Mutating a nanobody against a bacterial allene oxide cyclase barrel-like domain-containing protein

Target sequence: MANETLQTPAQGQICRSMAGLGNYNYAADGRSGVAALAGNLRGGVHFRQIGEFRDLGDGRLEGEFEHMFVTEDGSTLRTRDKSWGVAVPGTDYIVGGAAYTVVEGTGEFQDFKGTFRSWGTFAPKEGKAILRYEGQICRPD

Starting nanobody, numbered sequentially rather than by an antibody scheme: EVQLVESGGGLVQTGDSLRLSCAASGSSSILLIMAWFRQAPGKQRELVARVIGESFASYADFAKVRFTISRDTAKQTVYLQMSSLRPEDTAVYYCAVQKKGKTYWGQGTQVTVSS

The two are predicted to dock like this:
């Protein structure tokens, strides 16, 4: 898995592919929650909202979160995330995504930096979301 | 111009319930974020709860067990159901909406909770 993410050792970097799915569950406060992840981040995550959402007009919104990922081997990855969403007219659903910028990591993620992204559907009435994530993060060789 | 009218405040006893209402007018498009704030004497205005879209609610810590925010989109109205009221809930409660980065405020409704 880790060796699949190598890009160009001659550039002094080792890169890891980030790809998979997440099943998200919001806590009752509507500001935090947990998710189970499949793929390269297989394991779990706790997330929390930073600050407040902003209404950009025309059903669009944006916000900020922090995620603490913990993979099955105990490695951790903490990110600061910029999120966006669009209310789907005539429904309760919000579709959206985020860009996750690495703040720090341990274990398999030691010294990794970069940004990966997600997108999916949030069902507010159920407090649930399904997100696909994709991208890569890199560290010095 | 968005205009907001709150109602439902009053004087109640500890342990009582109240339901606040706020009707919005003057917007031709959906108000994505509707919220309740409160301000006690000598304190800063603080978020109580907000709803995004039809039902995505979030709450301040003091409110998440005892208060419920909801909305009726057809009436462009947001509600705050307050239960198990305490003297520290005494405040002016303000309805707020956000549209294109600008926040609009109601005039407020007084809630007073006696011992």
């Amino acid at each position: 898995m880790a060796n699949e993410t190598l890009q160009t050792p001659a550039q002094g970097q080792i890169c890891r592919s980030m790809a998979g799915l997440g099943n998200y569950n919001y806590a009752a406060d509507g500001r935090s929650g947990v998710a189970a992840l499949a793929g390269n981040l297989r394991g779990g995550v706790h997330f929390r909202q930073i600050g407040e959402f902003r209404d950009l007009g025309d059903g669009r919104l944006e916000g900020e979160f922090e995620h603490m990922f913990v993979t099955e081997d105990g490695s951790t990855l903490r990110t600061r995330d910029k999120s966006w969403g669009v209310a789907v007219p005539g429904t309760d659903y919000i579709v959206g995504g985020a860009a996750y910028t690495v703040v720090e990591g341990t274990g398999e993620f030691q010294d990794f930096k970069g940004t990966f992204r997600s997108w999916g559907t949030f069902a507010p009435k159920e407090g649930k979301a399904i997100l696909r994530y994709e991208g890569q993060i890199c560290r010095p060789d | 111009e968005v205009q907001l009218v709150e109602s439902g405040g009053g004087l109640v006893q500890t342990g009582d319930s109240l339901r606040l209402s706020c009707a919005a007018s003057g917007s031709s498009s959906i108000l994505l974020i509707m919220a309740w704030f409160r301000q006690a004497p000598g304190k800063q205005r603080e978020l109580v709860a907000r709803v995004i879209g039809e039902s995505f609610a979030s709450y301040a810590d003091f409110a998440k067990v005892r208060f419920t925010i909801s909305r009726d989109t057809a009436k462009q109205t947001v509600y705050l159901q307050m239960s198990s009221l305490r003297p520290e809930d005494t405040a002016v409660y303000y309805c707020a909406v956000q549209k294109k980065g600008k926040t609009y405020w109601g005039q407020g409704t007084q809630v007073t909770v006696s011992s």

Every structure and outcome here is a computed prediction about the interface, not a measurement.

1. In the binder, phenylalanine 56 rests against target Tyr26, Gly30, Phe53, Phe122 and Pro124, while lysine 99 grazes Asp55. Does mutating phenylalanine 56 to tyrosine and lysine 99 to arginine give better affinity than the start has? Prediction: Yes, better affinity, and both mutations are kept. Tyr56 and Arg99 hydrogen-bond to the target backbone at Gly30 and Gly57, respectively. Either could help offset hydrogen bonds lost elsewhere.

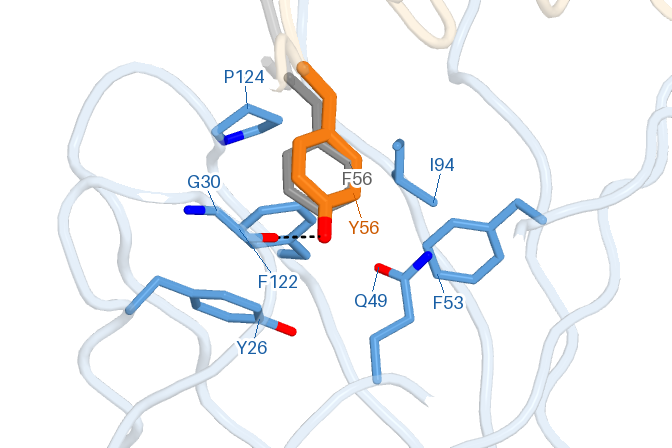
Phenylalanine 56 (old, gray) to tyrosine (new, orange), with target residues in blue, including Gly30, Phe53 and Pro124. These views use one predicted model apiece and draw its polar contacts as dashes; the description keeps to bonds found in a majority of the models.

2. Does mutating glycine 53 to leucine and serine 58 to arginine compromise recognition? The glycine has no lasting contact, and the serine brushes target Asp29 and Arg31. Prediction: No, recognition improves, and this becomes the running best. Leu53 packs against target Asp92 and Ile94. Arg58 hydrogen-bonds to target Asp29 and Gln49 and forms a salt bridge with Glu52, despite nearby Arg31. Added packing, polar pairing or both may be responsible.

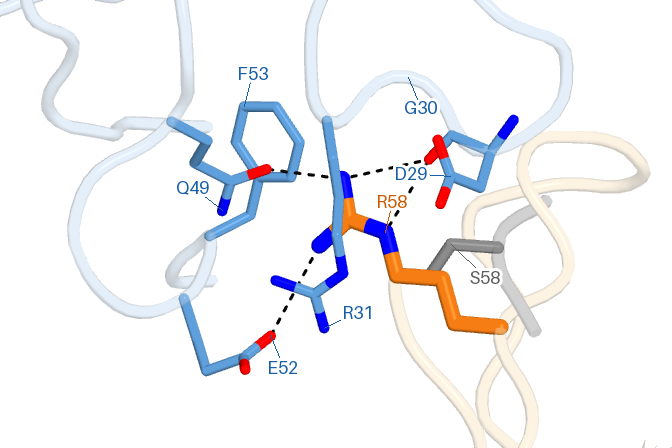
Serine 58 to arginine, with target Asp29, Arg31, Gln49 and Glu52.

3. Binder Leu31 grazes target Asp55, and binder Tyr56 lies against Asp29, Gly30 and Pro124. How do leucine 31 to tyrosine and tyrosine 56 to glutamine look for binding? Prediction: Poor; binding deteriorates sharply. Tyr31 stays peripheral, while Gln56 hydrogen-bonds to target Gly30 and Gln49, and binder Arg58 loses its bond to Gln49. The new bonds may be a poor trade for an aromatic ring, though neither mutation is isolated.

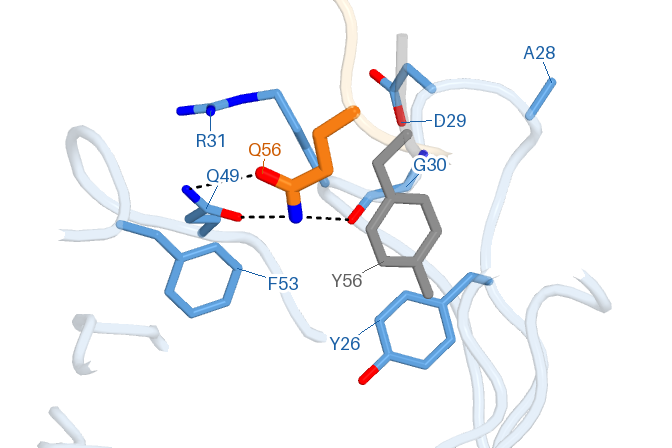
Tyrosine 56 to glutamine, with target Gly30, Arg31, Gln49 and Phe53.

4. Binder Ile52 contacts target Phe53 and Leu61, and binder Ser55 hydrogen-bonds to Asp92. Do isoleucine 52 to asparagine and serine 55 to lysine raise binding? Prediction: They don't; they lower it greatly. No reliable bound arrangement emerges. Putting an amide against hydrophobic residues or replacing a compact hydroxyl could each be costly.

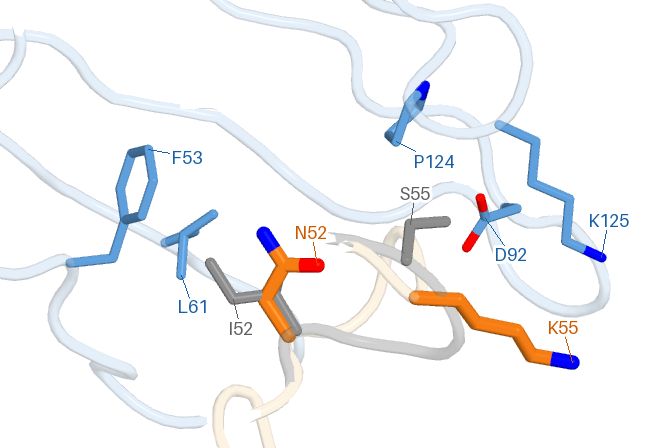
Isoleucine 52 to asparagine and serine 55 to lysine, overlaid on the earlier pose near target Phe53, Leu61 and Asp92.

5. Binder Leu32 nestles against target Asp55, Gly59, Arg60 and Leu61. Does leucine 32 to glutamate give better affinity than the running best has? Prediction: No, far poorer affinity. The binder cannot be placed with confidence, plausibly because a negative charge replaces hydrophobic packing right beside Asp55.

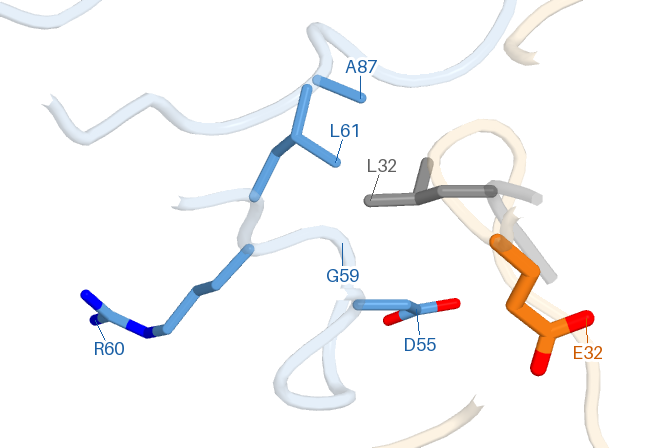
Leucine 32 to glutamate, overlaid on the earlier pose near target Asp55, Arg60 and Leu61.

6. Do leucine 31 to glycine and arginine 58 to lysine compromise recognition? The leucine skims target Asp55, while the arginine bonds with Asp29, Gln49 and Glu52. Prediction: Yes, recognition is severely compromised. The pose is uncertain, so contacts offer no explanation. Lysine may not reproduce arginine's spread of hydrogen bonds, or glycine may loosen the loop.

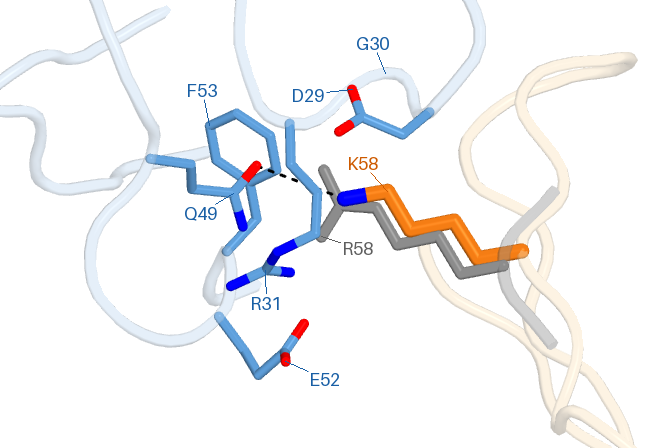
Arginine 58 to lysine, with target Asp29, Gln49 and Glu52.

7. Binder Arg50 just reaches target Glu52, and binder Leu53 leans on Asp92 and Ile94. How do arginine 50 to leucine and leucine 53 to threonine look for binding? Prediction: Very poor; binding falls steeply. No dependable pose appears. Losing a positive charge near Glu52 or hydrophobic bulk near Ile94 might account for it.

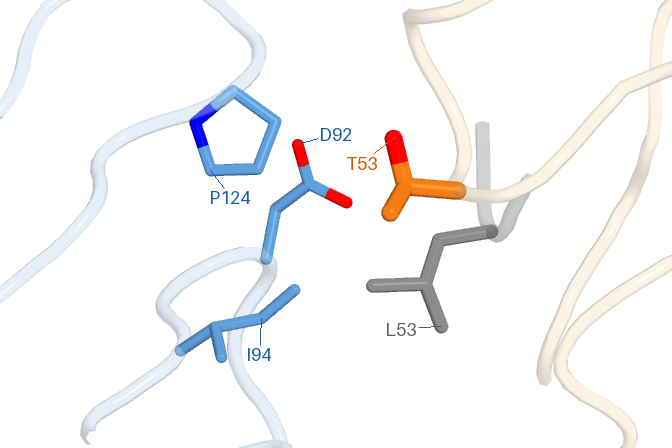
Leucine 53 to threonine, overlaid on the earlier pose near target Asp92, Ile94 and Pro124.

8. Binder Ile52 sits against target Phe53 and Leu61. Does isoleucine 52 to methionine raise binding? Prediction: It does, and this candidate becomes the running best. Met52 keeps both partners, while binder Leu32 gains target Ala87 and binder Glu54 gains Gly90 and Thr91. A flexible, unbranched hydrophobic side chain may let the surrounding loops settle closer.

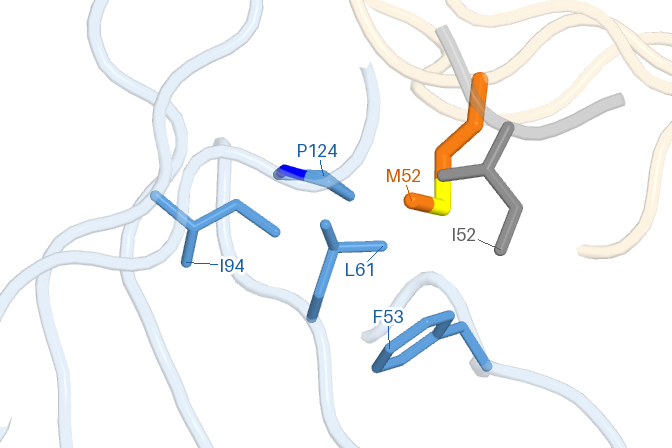
Isoleucine 52 to methionine, with target Phe53 and Leu61.

9. Binder Gln98 and Lys100 both hydrogen-bond to the backbone of target Asp55, and touch Arg54 and Leu56, respectively. Do glutamine 98 to asparagine and lysine 100 to tyrosine give better affinity than the running best has? Prediction: No, much poorer affinity. The binder shifts, bringing Asn98 to target Lys125 and Tyr100 to target Tyr26, Gly30 and Phe122. These contacts apparently cannot replace the hold on Asp55.

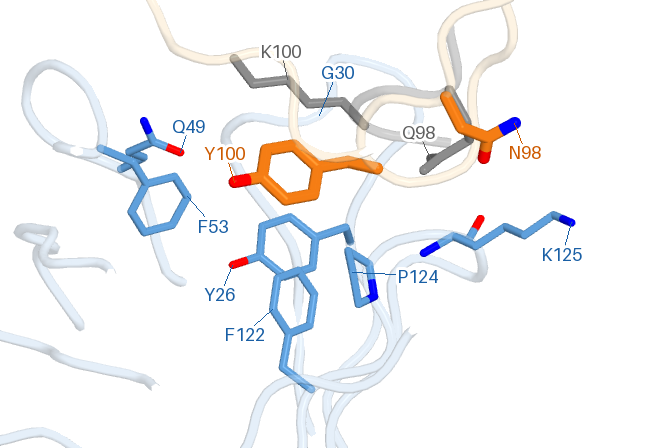
Glutamine 98 to asparagine and lysine 100 to tyrosine, with the old binder overlaid on the new pose near target Tyr26, Phe122 and Lys125.

10. Do leucine 32 to arginine and tyrosine 56 to phenylalanine compromise recognition? The leucine contacts target Asp55, Gly59, Arg60, Leu61 and Ala87, and the tyrosine meets Pro124 and Lys125. Prediction: Yes, badly. Phe56 keeps the tyrosine's partners, but Arg32 loses target Gly59 and Arg60, and binder residues 98 to 100 lose packing. Repulsion from Arg60 is plausible, though the missing hydroxyl may also matter.

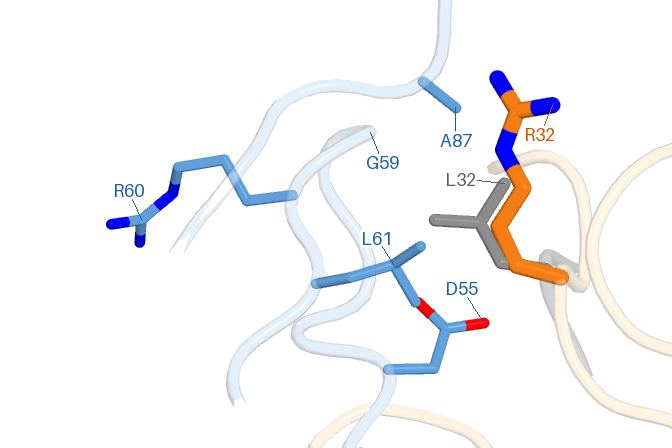
Leucine 32 to arginine, with target Asp55, Gly59, Arg60 and Leu61.

11. Binder Glu54 lies against target Gly90 and Thr91, and its backbone bonds to Asp92. How does glutamate 54 to glycine look for binding? Prediction: Poor; binding deteriorates greatly. Gly54 holds no stable contact, and binder Leu32, Ile33 and Leu53 lose some packing. Glycine probably both removes contact surface and slackens the loop.

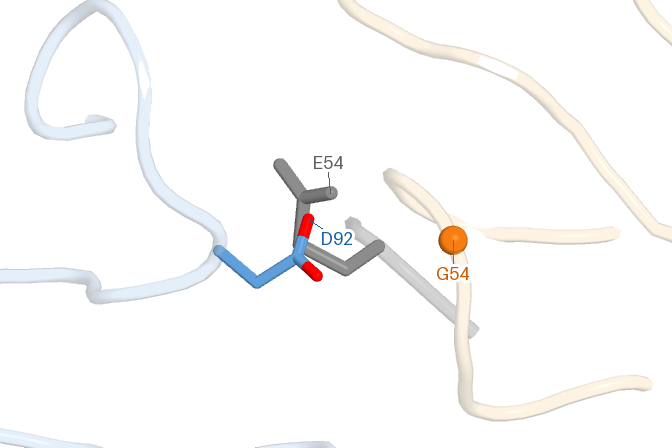
Glutamate 54 to glycine, with the old binder overlaid on the new pose near target Asp92.

12. Binder Lys100 pairs backbones with target Asp55 and touches Leu56. Does lysine 100 to tyrosine alone raise binding? Prediction: It doesn't; it lowers it sharply. Tyr100 keeps those contacts and adds target Gly57, but the pose moves, and binder Arg99 loses its packing against Asp55 and Gly57. The ring seems to fit only at its neighbors' expense.

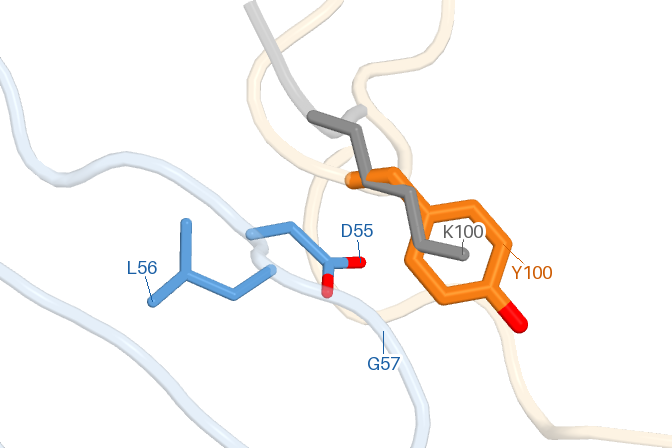
Lysine 100 to tyrosine, with target Asp55, Leu56 and Gly57.

13. Binder Ser55 hydrogen-bonds to target Asp92 and Lys125. Does serine 55 to threonine give better affinity than the running best has? Prediction: No, poorer affinity. Thr55 rests on Lys125 without those bonds, and binder Glu54 pairs with Lys125 but approaches the like-charged Asp92. The extra methyl may keep the hydroxyl from lining up.

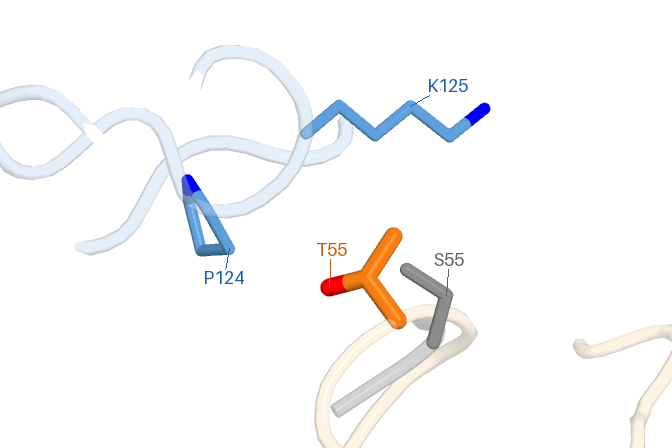
Serine 55 to threonine, with the old binder overlaid on the new pose near target Pro124 and Lys125.

14. Consider that serine again, bonded to target Asp92 and Lys125. Does serine 55 to glycine compromise recognition? Prediction: Yes, recognition is compromised. Gly55 only brushes target Pro124 and Lys125. Both a larger and a smaller residue lose the hydrogen bonds, suggesting that a precisely placed hydroxyl matters.

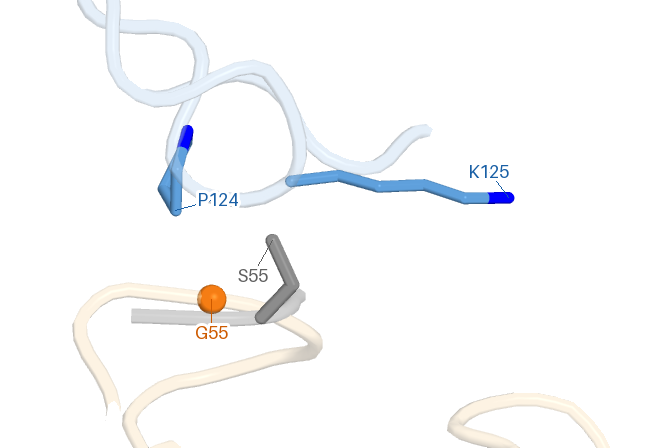
Serine 55 to glycine, with the old binder overlaid on the new pose near target Pro124 and Lys125.

15. Binder Gln98 touches target Arg54 and bonds to the Asp55 backbone. How does glutamine 98 to asparagine alone look for binding? Prediction: Unremarkable, with binding about unchanged, so the running best stands. The shorter Asn98 scarcely reaches Asp55, but binder Arg99 gains a salt bridge to that aspartate, perhaps compensating. Together with candidate 12, this points to Tyr100 as the main liability in candidate 9.

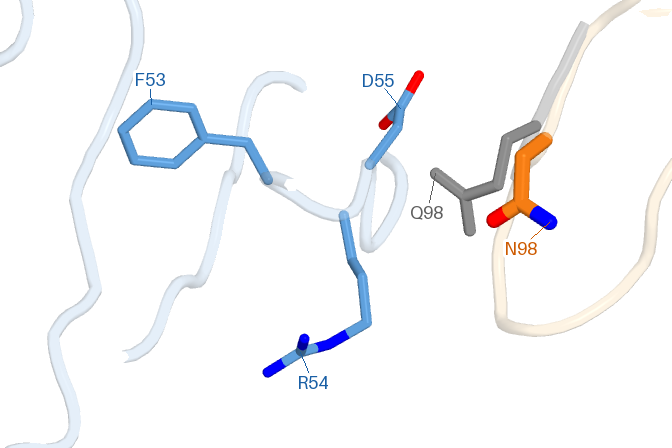
Glutamine 98 to asparagine, with target Phe53, Arg54 and Asp55.

16. Binder Ala57 has no persistent target contact. Does alanine 57 to threonine raise binding? Prediction: It doesn't; binding is essentially flat, and alanine stays. Binder Tyr56 gains a hydrogen bond to target Gly30, but Thr57 itself finds no partner, which probably explains the tolerance.

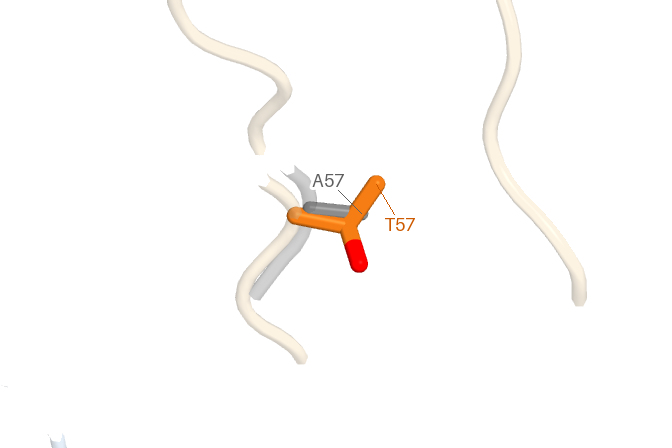
Alanine 57 to threonine, with no target residue near enough to draw.

17. Binder Ser29 bonds to the backbone of target Asp58, and binder Glu54 contacts Gly90, Thr91 and Asp92. Do serine 29 to phenylalanine and glutamate 54 to threonine give better affinity than the running best has? Prediction: No, poorer affinity. Phe29 trades the hydrogen bond for packing against target Gly57 and Asp58, while Thr54 trades packing for a bond to the Thr91 backbone. Either exchange could be unfavorable.

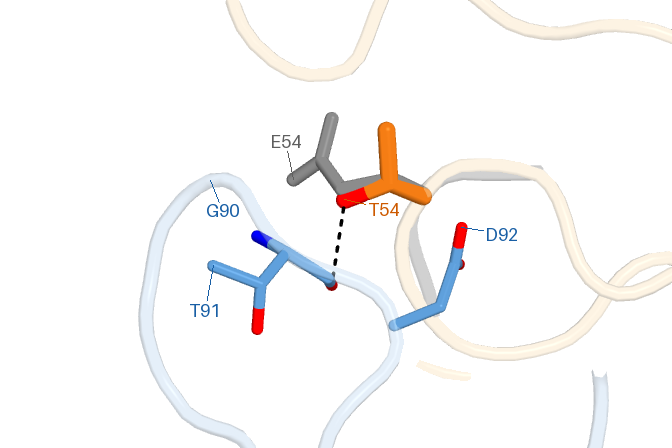
Glutamate 54 to threonine, with target Gly90, Thr91 and Asp92.

18. Do isoleucine 33 to leucine and serine 55 to histidine compromise recognition? The isoleucine covers target Phe53, Arg54, Asp55 and Leu61, and the serine bonds to Asp92 and Lys125. Prediction: Yes, severely. Leu33 retains only Asp55, and His55 keeps a bond to Asp92 but merely rests against Lys125. Altered hydrophobic shape and added bulk may both contribute.

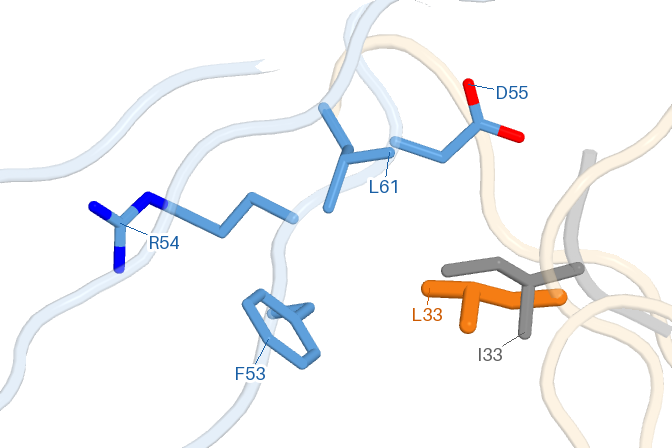
Isoleucine 33 to leucine, with target Phe53, Arg54, Asp55 and Leu61.

The overall best is candidate 8, predicted to bind far better than the start. It carries isoleucine 52 to methionine, glycine 53 to leucine, phenylalanine 56 to tyrosine, serine 58 to arginine and lysine 99 to arginine.

Final sequence: EVQLVESGGGLVQTGDSLRLSCAASGSSSILLIMAWFRQAPGKQRELVARVMLESYARYADFAKVRFTISRDTAKQTVYLQMSSLRPEDTAVYYCAVQRKGKTYWGQGTQVTVSS

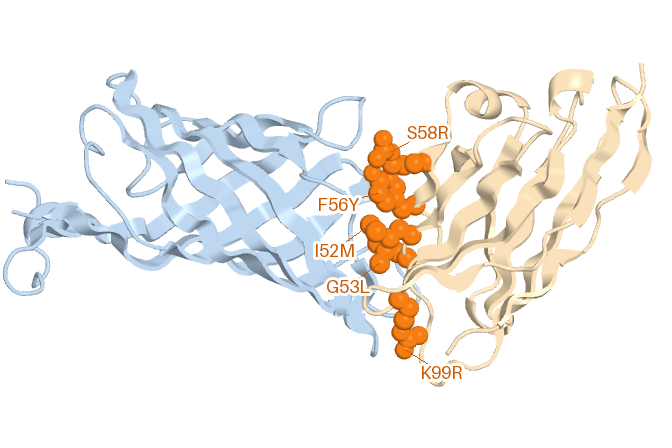
The final complex, with the target pale blue, the binder pale orange and the mutated side chains as orange spheres.

What, then, does this target want? The predictions favor well-fitted hydrophobic side chains: binder Leu32, Ile33 and Met52 around target Phe53 and Leu61, and binder Leu53 against target Ala87 and Ile94. Alongside these, they favor binder Glu54 against the target loop from Gly90 to Asp92, serine at 55 bonding to Asp92 and Lys125, and probably an aromatic ring at 56 against Pro124.

Binder residues 98 to 100 hold the target from Arg54 to Gly57 through packing and backbone hydrogen bonds, though position 98 tolerates asparagine. Arginines suit the binder near target Glu52, whose final salt bridge comes from Arg50 rather than Arg58. Of the retained mutations, only Met52 shows its benefit alone.

The predictions argue against charge at binder position 32, glycine at 54, replacing serine 55, and tyrosine at 100, where an added contact comes with a displaced binder.